The target is the bacterial type I-E CRISPR-associated protein Cse2/CasB.

Target sequence: MNLQTFAPHVSAGQSLRDWWLGLAQDRGARAELRRAKSAGDAVLFPVSIDLITRLKATPVRDHGGWIERIPLIAGLAAHLDPHAEQAVLHDTTTLPERMARSKGDRPVVSQLRFRRLLRTPRAELYRPMIRILALLDHQANLYELAESMFWWGPNIQKQWAFAYFPKLPKTA

Starting minibinder sequence: MIKLIRVKWRLTDIPNAPIKTITVEAKELNKYGAYEFEYEGKKFRVYRYLGKLYLSMQDKDGNWLEVPAEVYSVEVLN

A model of the two together, with the target as the first chain:
């Protein structure tokens, strides 16, 4: 079943959006969360607990082990550009498509880095994904980021591959 | 703001579901093509997200859940 968990048309996505907008307006809270060195470290910050509390009121709570997946989402969301609301909340380009976009004659995220990312288990995604977000100028769709990190596994990895590889710059 | 919209979709969790086309008054939720409307006594939302259209319905607890559907179009008529 391919139903969206964090998209803007469902309650959890709306809670995530509202949480992020609050974070974007709170430079101090955002700066604190950006200091987290891992997803496990991110759970120690009040703003991460706030996101968990908001999501507990939504059907996301019915997914086993959901709480452990939220700190990764919160920590990565703090690395989205707080002034880029259009890109963060309304972008029509998917994450893997953004990664494949041209920078000169090469993709923004190299094939080697992309393949390595796809083989990375969720527990190890925090630092690689922060580097990816930096390569994307901290502009990525918040809802898609949350969905991908929450469900990270073979299905998401396959979806990312099918979006990334066809969009690569062609060689002359 | 209230808009008159035409929405076309097909349920994907029912084999051979017919394509449904409705014209309804809708509340505009944002300037990016998101609308909330009532149809057959239930509240729905249609959103444009990552280049595709999606449909959700409000459940009895007030939660918005995705409707398993292929949404073909949302057209503003006014």
């Amino acid at each position: 079943m391919n139903l969206q968990t964090f998209a803007p048309h469902v309650s959890a996505g709306q809670s995530l959006r509202d949480w992020w907008l609050g974070l974007a307006q709170d430079r101090g809270a955002r700066a604190e969360l950006r200091r987290a060195k891992s997803a496990g470290d991110a759970v120690l910050f009040p703003v991460s607990i706030d996101l968990i509390t908001r999501l507990k009121a939504t059907p996301v709570r019915d997914h086993g082990g959901w709480i452990e997946r939220i700190p990764l989402i919160a920590g990565l969301a703090a690395h989205l550009d707080p002034h880029a609301e259009q890109a963060v909340l309304h972008d029509t380009t998917t994450l893997p498509e953004r990664m494949a976009r041209s920078k000169g004659d090469r993709p923004v995220v190299s094939q080697l880095r992309f393949r390595r990312l796809l083989r990375t288990p969720r527990a190890e995604l925090y630092r690689p994904m922060i580097r990816i977000l930096a390569l994307l100028d901290h502009q990525a769709n918040l809802y898609e980021l949350a969905e991908s990190m929450f469900w990270w596994g073979p299905n998401i990895q396959k979806q990312w591959a099918f979006a990334y590889f066809p969009k690569l710059p062609k060689t002359a | 703001m209230i808009k008159l919209i035409r929405v076309k979709w097909r349920l994907t969790d029912i084999p051979n579901a017919p394509i449904k086309t409705i014209t309804v008054e809708a509340k505009e939720l944002n300037k990016y093509g998101a609308y909330e409307f009532e149809y057959e006594g239930k509240k729905f939302r249609v959103y444009r997200y990552l280049g595709k259209l999606y449909l959700s319905m409000q459940d009895k607890d007030g939660n918005w859940l995705e409707v398993p559907a292929e949404v073909y179009s949302v057209e503003v008529l006014n």

All structures here are computed rather than measured, so every effect on binding is a prediction.

## Design 1: L50A

What happens when the binder's loop residue Leu50 shrinks to alanine?

Prediction: L50A is expected to be a much weaker binder than the starting design, which remains the incumbent (the best design so far). Leu50 rests against the target's Thr92, Asn141 and Glu144, whereas the alanine design has no reliable placement. A methyl group probably cannot fill the space that leucine occupies.

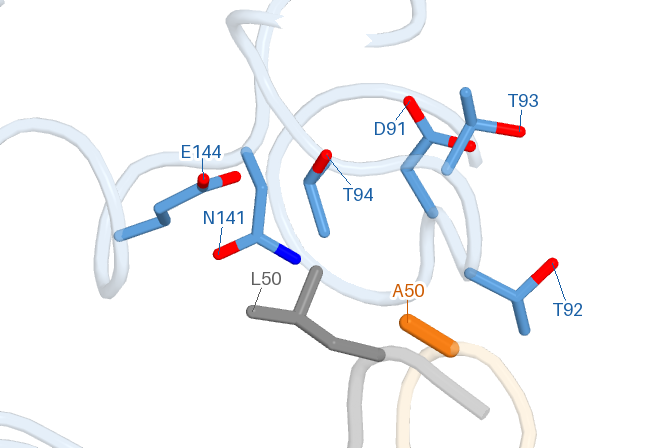
L50A near the target's Thr92, Asn141 and Glu144, with the old side chain gray, the new one orange and target residues blue. Only one of the repeated predictions is pictured each time, with dashes for its possible hydrogen bonds; the text goes by what most predictions agree on, which may be fewer bonds.

## Design 2: R48P

How does proline compare with the binder's Arg48, in strand 4?

Prediction: With R48P, the design is expected to be a stronger binder and becomes the incumbent. Arg48 has no consistent target contact, and proline only grazes the target's Pro8. Contacts explain little here, but proline's restricted backbone may steady the neighboring binder residues Tyr47 and Tyr49, which both meet the target.

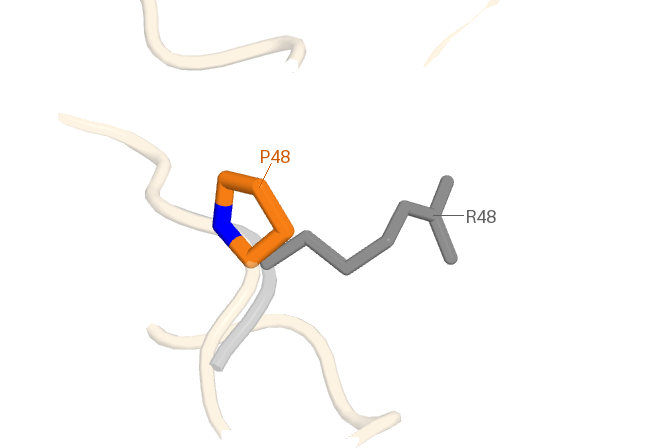
R48P, with no target residue near enough to draw.

## Design 3: D13Y

What follows from replacing the binder's loop residue Asp13 with tyrosine?

Prediction: D13Y is expected to make a weaker binder and is dropped. Neither side chain steadily touches the target, yet contacts shift elsewhere. The binder's Ala34 gains packing with target His9, and Tyr47 with target Ala7. Meanwhile binder Tyr32 loses packing with target Gln86, and binder Tyr54 and Ser56 with His9. The cost appears indirect.

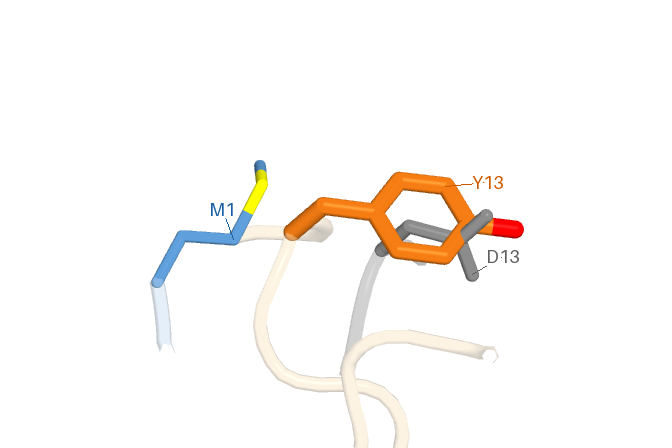
D13Y with the target's Met1.

## Design 4: Y49I

What does isoleucine do in place of the binder's Tyr49, in strand 4?

Prediction: A much weaker binder is expected from Y49I, so tyrosine stays. Tyr49 lies against the target's Ala7, Pro8 and Tyr143 and hydrogen-bonds to the Glu144 backbone. The mutant docks differently, with its isoleucine against the target's Val43, Ile49, Ile52 and Ile67. The original arrangement likely depends on tyrosine's ring, its hydroxyl or both.

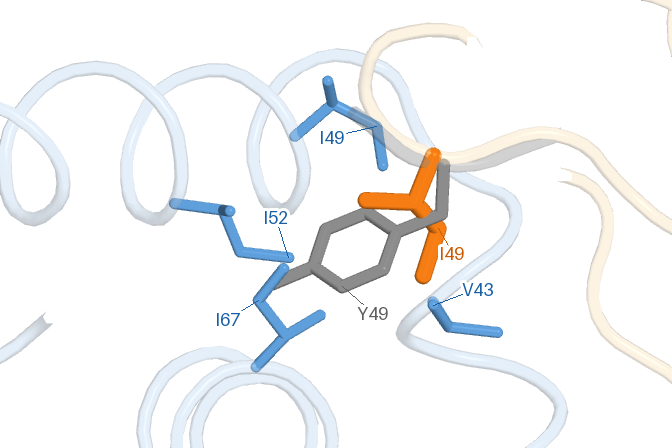
Y49I with the target's Val43, Ile49, Ile52 and Ile67.

## Design 5: Y32H

How does histidine fare at the binder's loop position Tyr32?

Prediction: Y32H is expected to be a comparable binder, and the incumbent stands. Tyrosine touches the target's Gln86 and His90 and hydrogen-bonds to Gln86. The smaller histidine ring keeps only the His90 contact, suggesting that the Gln86 interaction is dispensable.

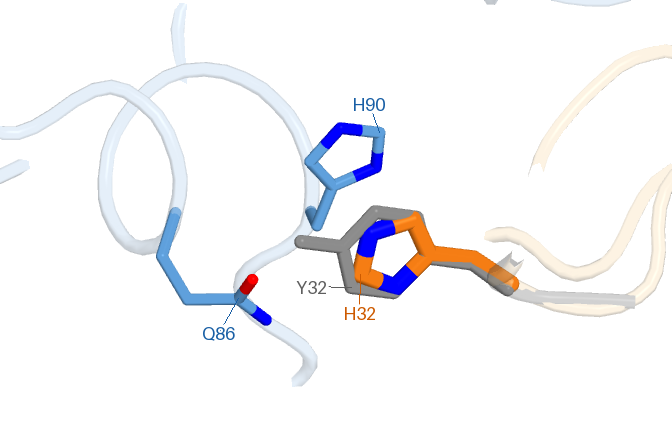
Y32H beside the target's Gln86 and His90.

## Design 6: L50Y

What if the binder's Leu50 becomes tyrosine?

Prediction: This design is expected to be a far weaker binder and is discarded. In the incumbent, leucine nestles among the target's Thr92, Thr94, Asn141 and Glu144. With tyrosine, no dependable complex emerges. Alongside the alanine result, this suggests a site that needs filling but cannot take a long, rigid ring.

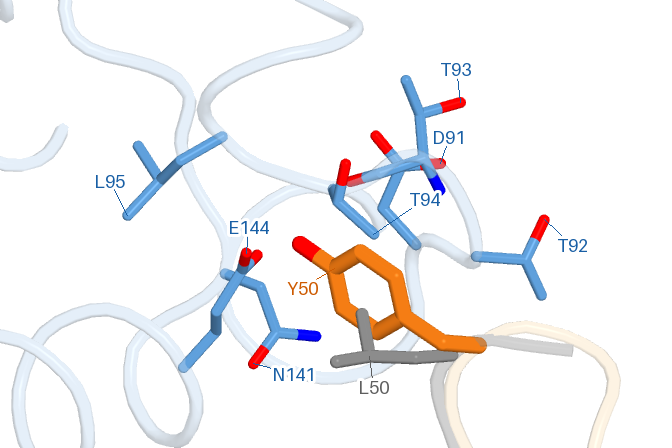
L50Y among the target's Thr92, Thr94, Asn141 and Glu144.

## Design 7: E66D

What comes of shortening the binder's Glu66, in strand 6, to aspartate?

Prediction: E66D is expected to be a much weaker binder, so glutamate is retained. Glu66 lies along the target's Leu3, Gln4 and His9, hydrogen-bonding to His9 and the Gln4 backbone. The aspartate design's position on the target is uncertain. Since the charge is unchanged, the missing methylene probably matters for reach.

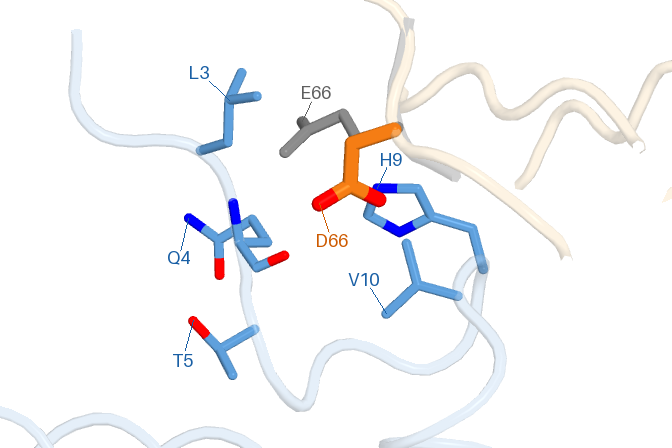
E66D near the target's Leu3, Gln4 and His9.

## Design 8: R45Y

What is the effect of tyrosine at the binder's Arg45, in strand 4?

Prediction: Expect a much weaker binder from R45Y, which is not kept. Arg45 hydrogen-bonds to the target's Gln14, while the mutant finds no convincing pose. Either the lost bond or crowding by a stiff ring could be responsible.

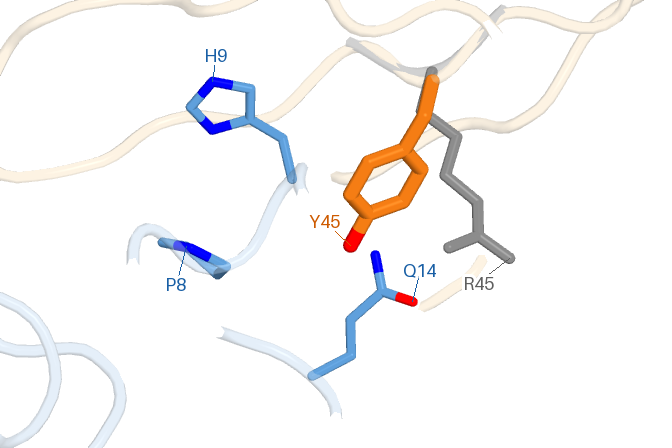
R45Y near the target's Pro8, His9 and Gln14.

## Design 9: R45T

And what if the binder's Arg45 becomes threonine?

Prediction: R45T is expected to be a stronger binder and joins R48P in the new incumbent. Threonine trades the hydrogen bond to target Gln14 for packing against target His9, while binder Leu50 loses contact with target Thr94. The bond is thus expendable, making bulk the likelier problem with tyrosine. Threonine is compact, and its branched shape suits strands.

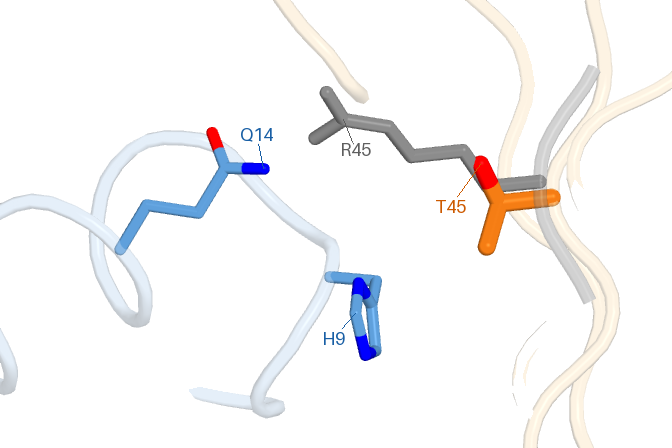
R45T beside the target's His9 and Gln14.

## Design 10: N30Q

Does lengthening the binder's loop residue Asn30 to glutamine matter?

Prediction: The design is expected to be about as strong a binder as the incumbent, which keeps its place. Asparagine just brushes the target's His9, and glutamine makes no lasting contact. That faint touch seems to contribute little.

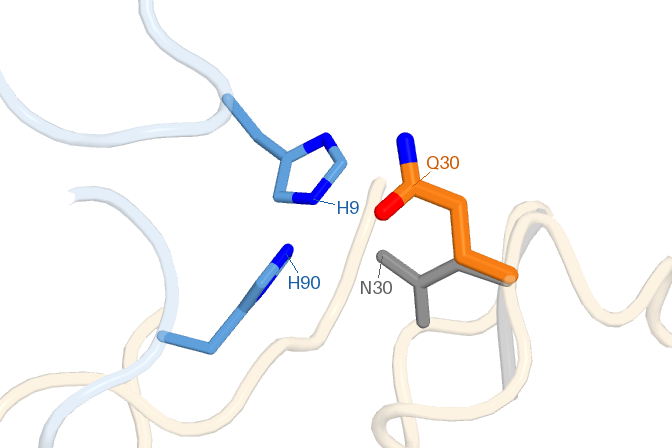
N30Q with the target's His9 and His90.

## Design 11: L50R

How does arginine compare with the binder's Leu50?

Prediction: L50R is expected to give a far weaker binder and is set aside. Leucine's packing against the target's Thr92, Asn141 and Glu144 gives way to an unresolved binding arrangement. Although arginine could in principle pair with Glu144, the site appears to prefer a medium-sized nonpolar group.

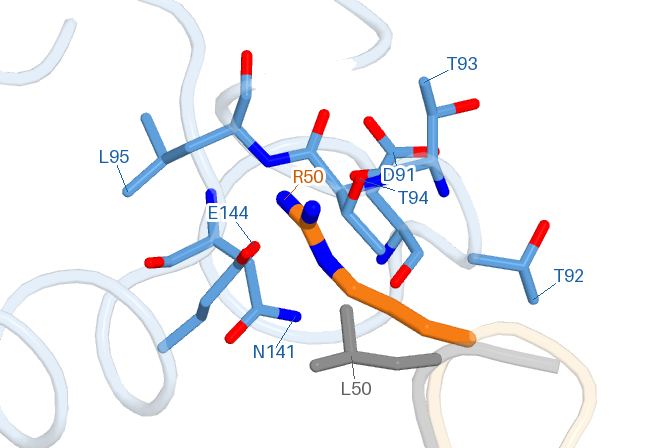
L50R near the target's Thr92, Asn141 and Glu144.

## Design 12: N30Y

What does tyrosine bring to the binder's position 30?

Prediction: N30Y is expected to be a weaker binder, leaving the incumbent in place. Where asparagine skims the target's His9, tyrosine leans on the target's Arg17. Aromatic rings often pair well with arginine, so the contacts do not explain the decline. The ring may suit this loop poorly.

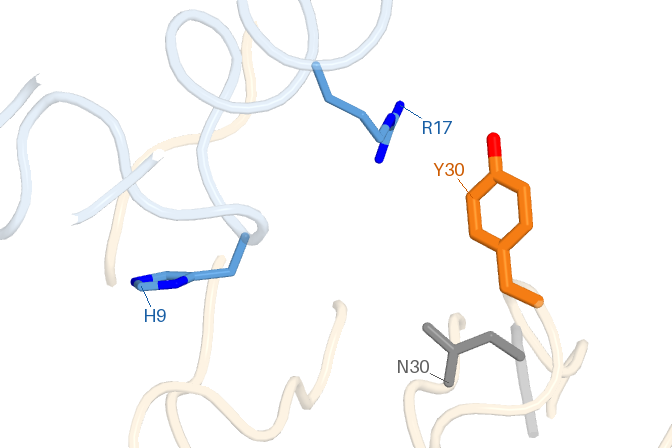
N30Y with the target's His9 and Arg17.

## Design 13: L50Y with Thr45

How does L50Y behave now that the binder carries Thr45?

Prediction: Again it is expected to be a much weaker binder and is dropped. Leucine sits against the target's Thr92, Asn141 and Glu144, but the tyrosine design cannot be placed with confidence. The apparent mismatch in shape holds in both backgrounds.

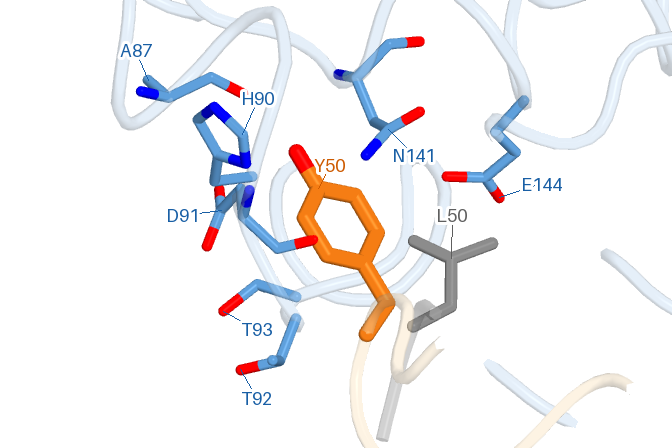
L50Y near the target's His90, Thr92, Asn141 and Glu144.

## Design 14: Y54W

What changes when the binder's Tyr54, in strand 5, grows to tryptophan?

Prediction: An equally strong binder, roughly, is expected from Y54W, and tyrosine stays. Both rings rest on the target's Gln4. There seems to be room for the larger one, but it gains no new partner.

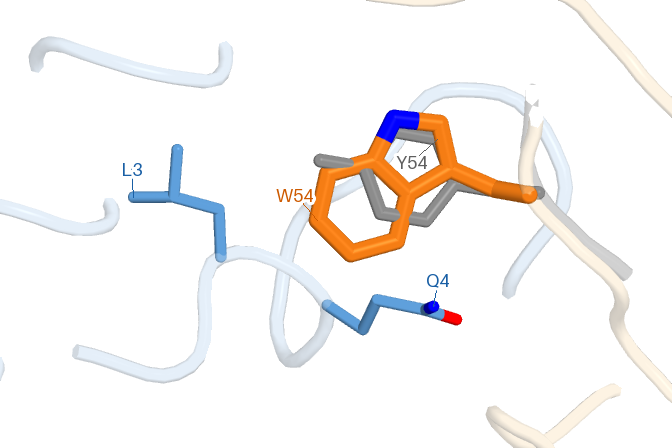
Y54W beside the target's Leu3 and Gln4.

## Design 15: N63G

What happens with glycine at the binder's Asn63, in strand 6?

Prediction: N63G is expected to be a much weaker binder and is not adopted. Asn63 presses against the target's Pro59, and the glycine design has no well-defined pose. Besides removing that side chain, glycine may loosen the strand next to binder Trp64, whose backbone hydrogen-bonds to target Ser11.

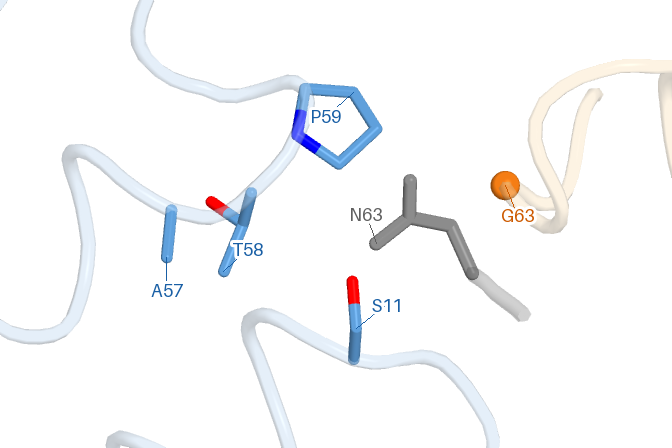
N63G near the target's Ser11, Ala57, Thr58 and Pro59.

## Design 16: V67I

How does isoleucine compare with the binder's loop residue Val67?

Prediction: V67I is expected to be neither a stronger nor a weaker binder, so valine remains. Valine makes glancing contact with the target's Leu3, and isoleucine has no steady partner. This peripheral position seems to accept either branched side chain.

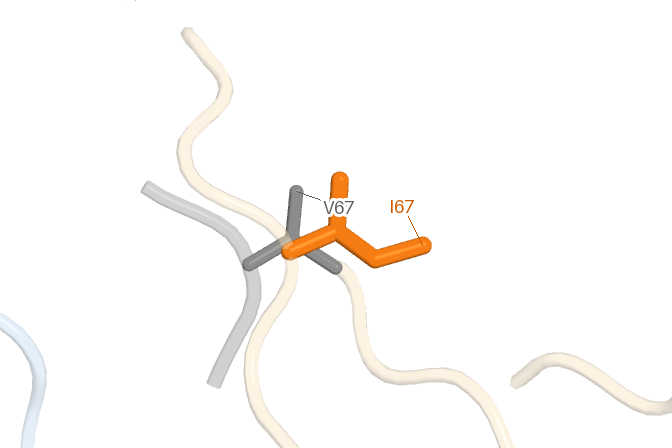
V67I, with no target residue close enough to show.

## Design 17: E66W

What results from putting tryptophan at the binder's Glu66?

Prediction: The design is expected to be a far weaker binder, and the incumbent holds. Glutamate here packs against the target's Leu3 and Gln4, whereas tryptophan yields no trustworthy pose. Since aspartate also fares badly, the site probably needs glutamate's combination of length and slenderness, and perhaps its charge.

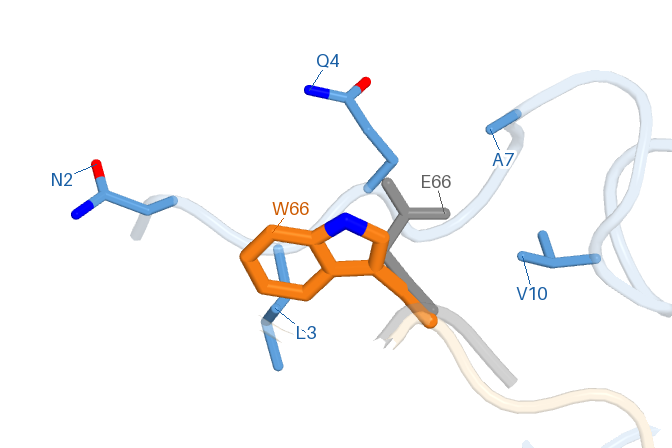
E66W near the target's Leu3, Gln4, Ala7 and Val10.

## Design 18: N30D

What if the binder's Asn30 becomes aspartate?

Prediction: N30D is expected to be a stronger binder and becomes the incumbent. Like asparagine, aspartate only brushes the target's His9, while binder Pro68 gains packing against target Met1. The local contacts do not explain the improvement. Given the glutamine and tyrosine results, negative charge on a short side chain may be what helps.

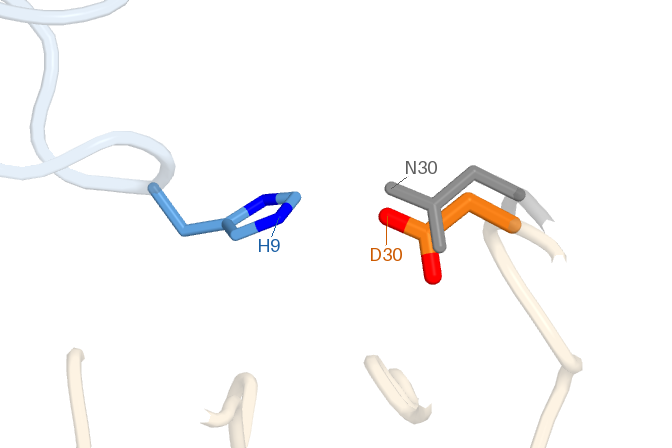
N30D beside the target's His9.

## The final design

The best design overall carries R48P, R45T and N30D. It has a confidently modeled interface and is expected to be a much stronger binder than the starting design.

Final sequence: MIKLIRVKWRLTDIPNAPIKTITVEAKELDKYGAYEFEYEGKKFTVYPYLGKLYLSMQDKDGNWLEVPAEVYSVEVLN

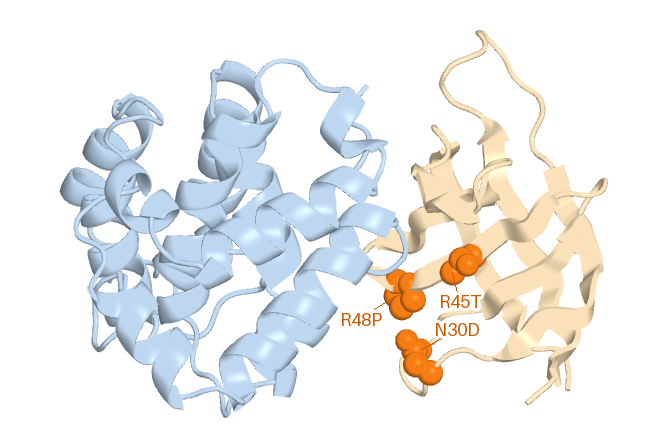
The final complex, with the target pale blue, the binder pale orange and side chains that differ from the start as orange spheres.

## What this target wants

The predictions favor a binder that covers the target's N-terminal stretch and reaches the Thr92, Asn141 and Glu144 patch. Keep the binder's medium-sized, nonpolar Leu50 in that patch, aromatic Tyr49 against target Ala7, Pro8 and Tyr143, long, slender Glu66 along target Leu3 and Gln4, and Asn63 against target Pro59. Binder Tyr47, Ser56, Trp64 and Leu65 also form modeled contacts, though none is tested by mutation.

Around this core, the predictions favor compact threonine at binder position 45, proline at 48 and aspartate at 30. Positions 32, 54 and 67 tolerate the similar side chains tried. Avoid alanine, tyrosine or arginine at 50, isoleucine at 49, aspartate or tryptophan at 66, glycine at 63, and tyrosine at 13, 30 or 45.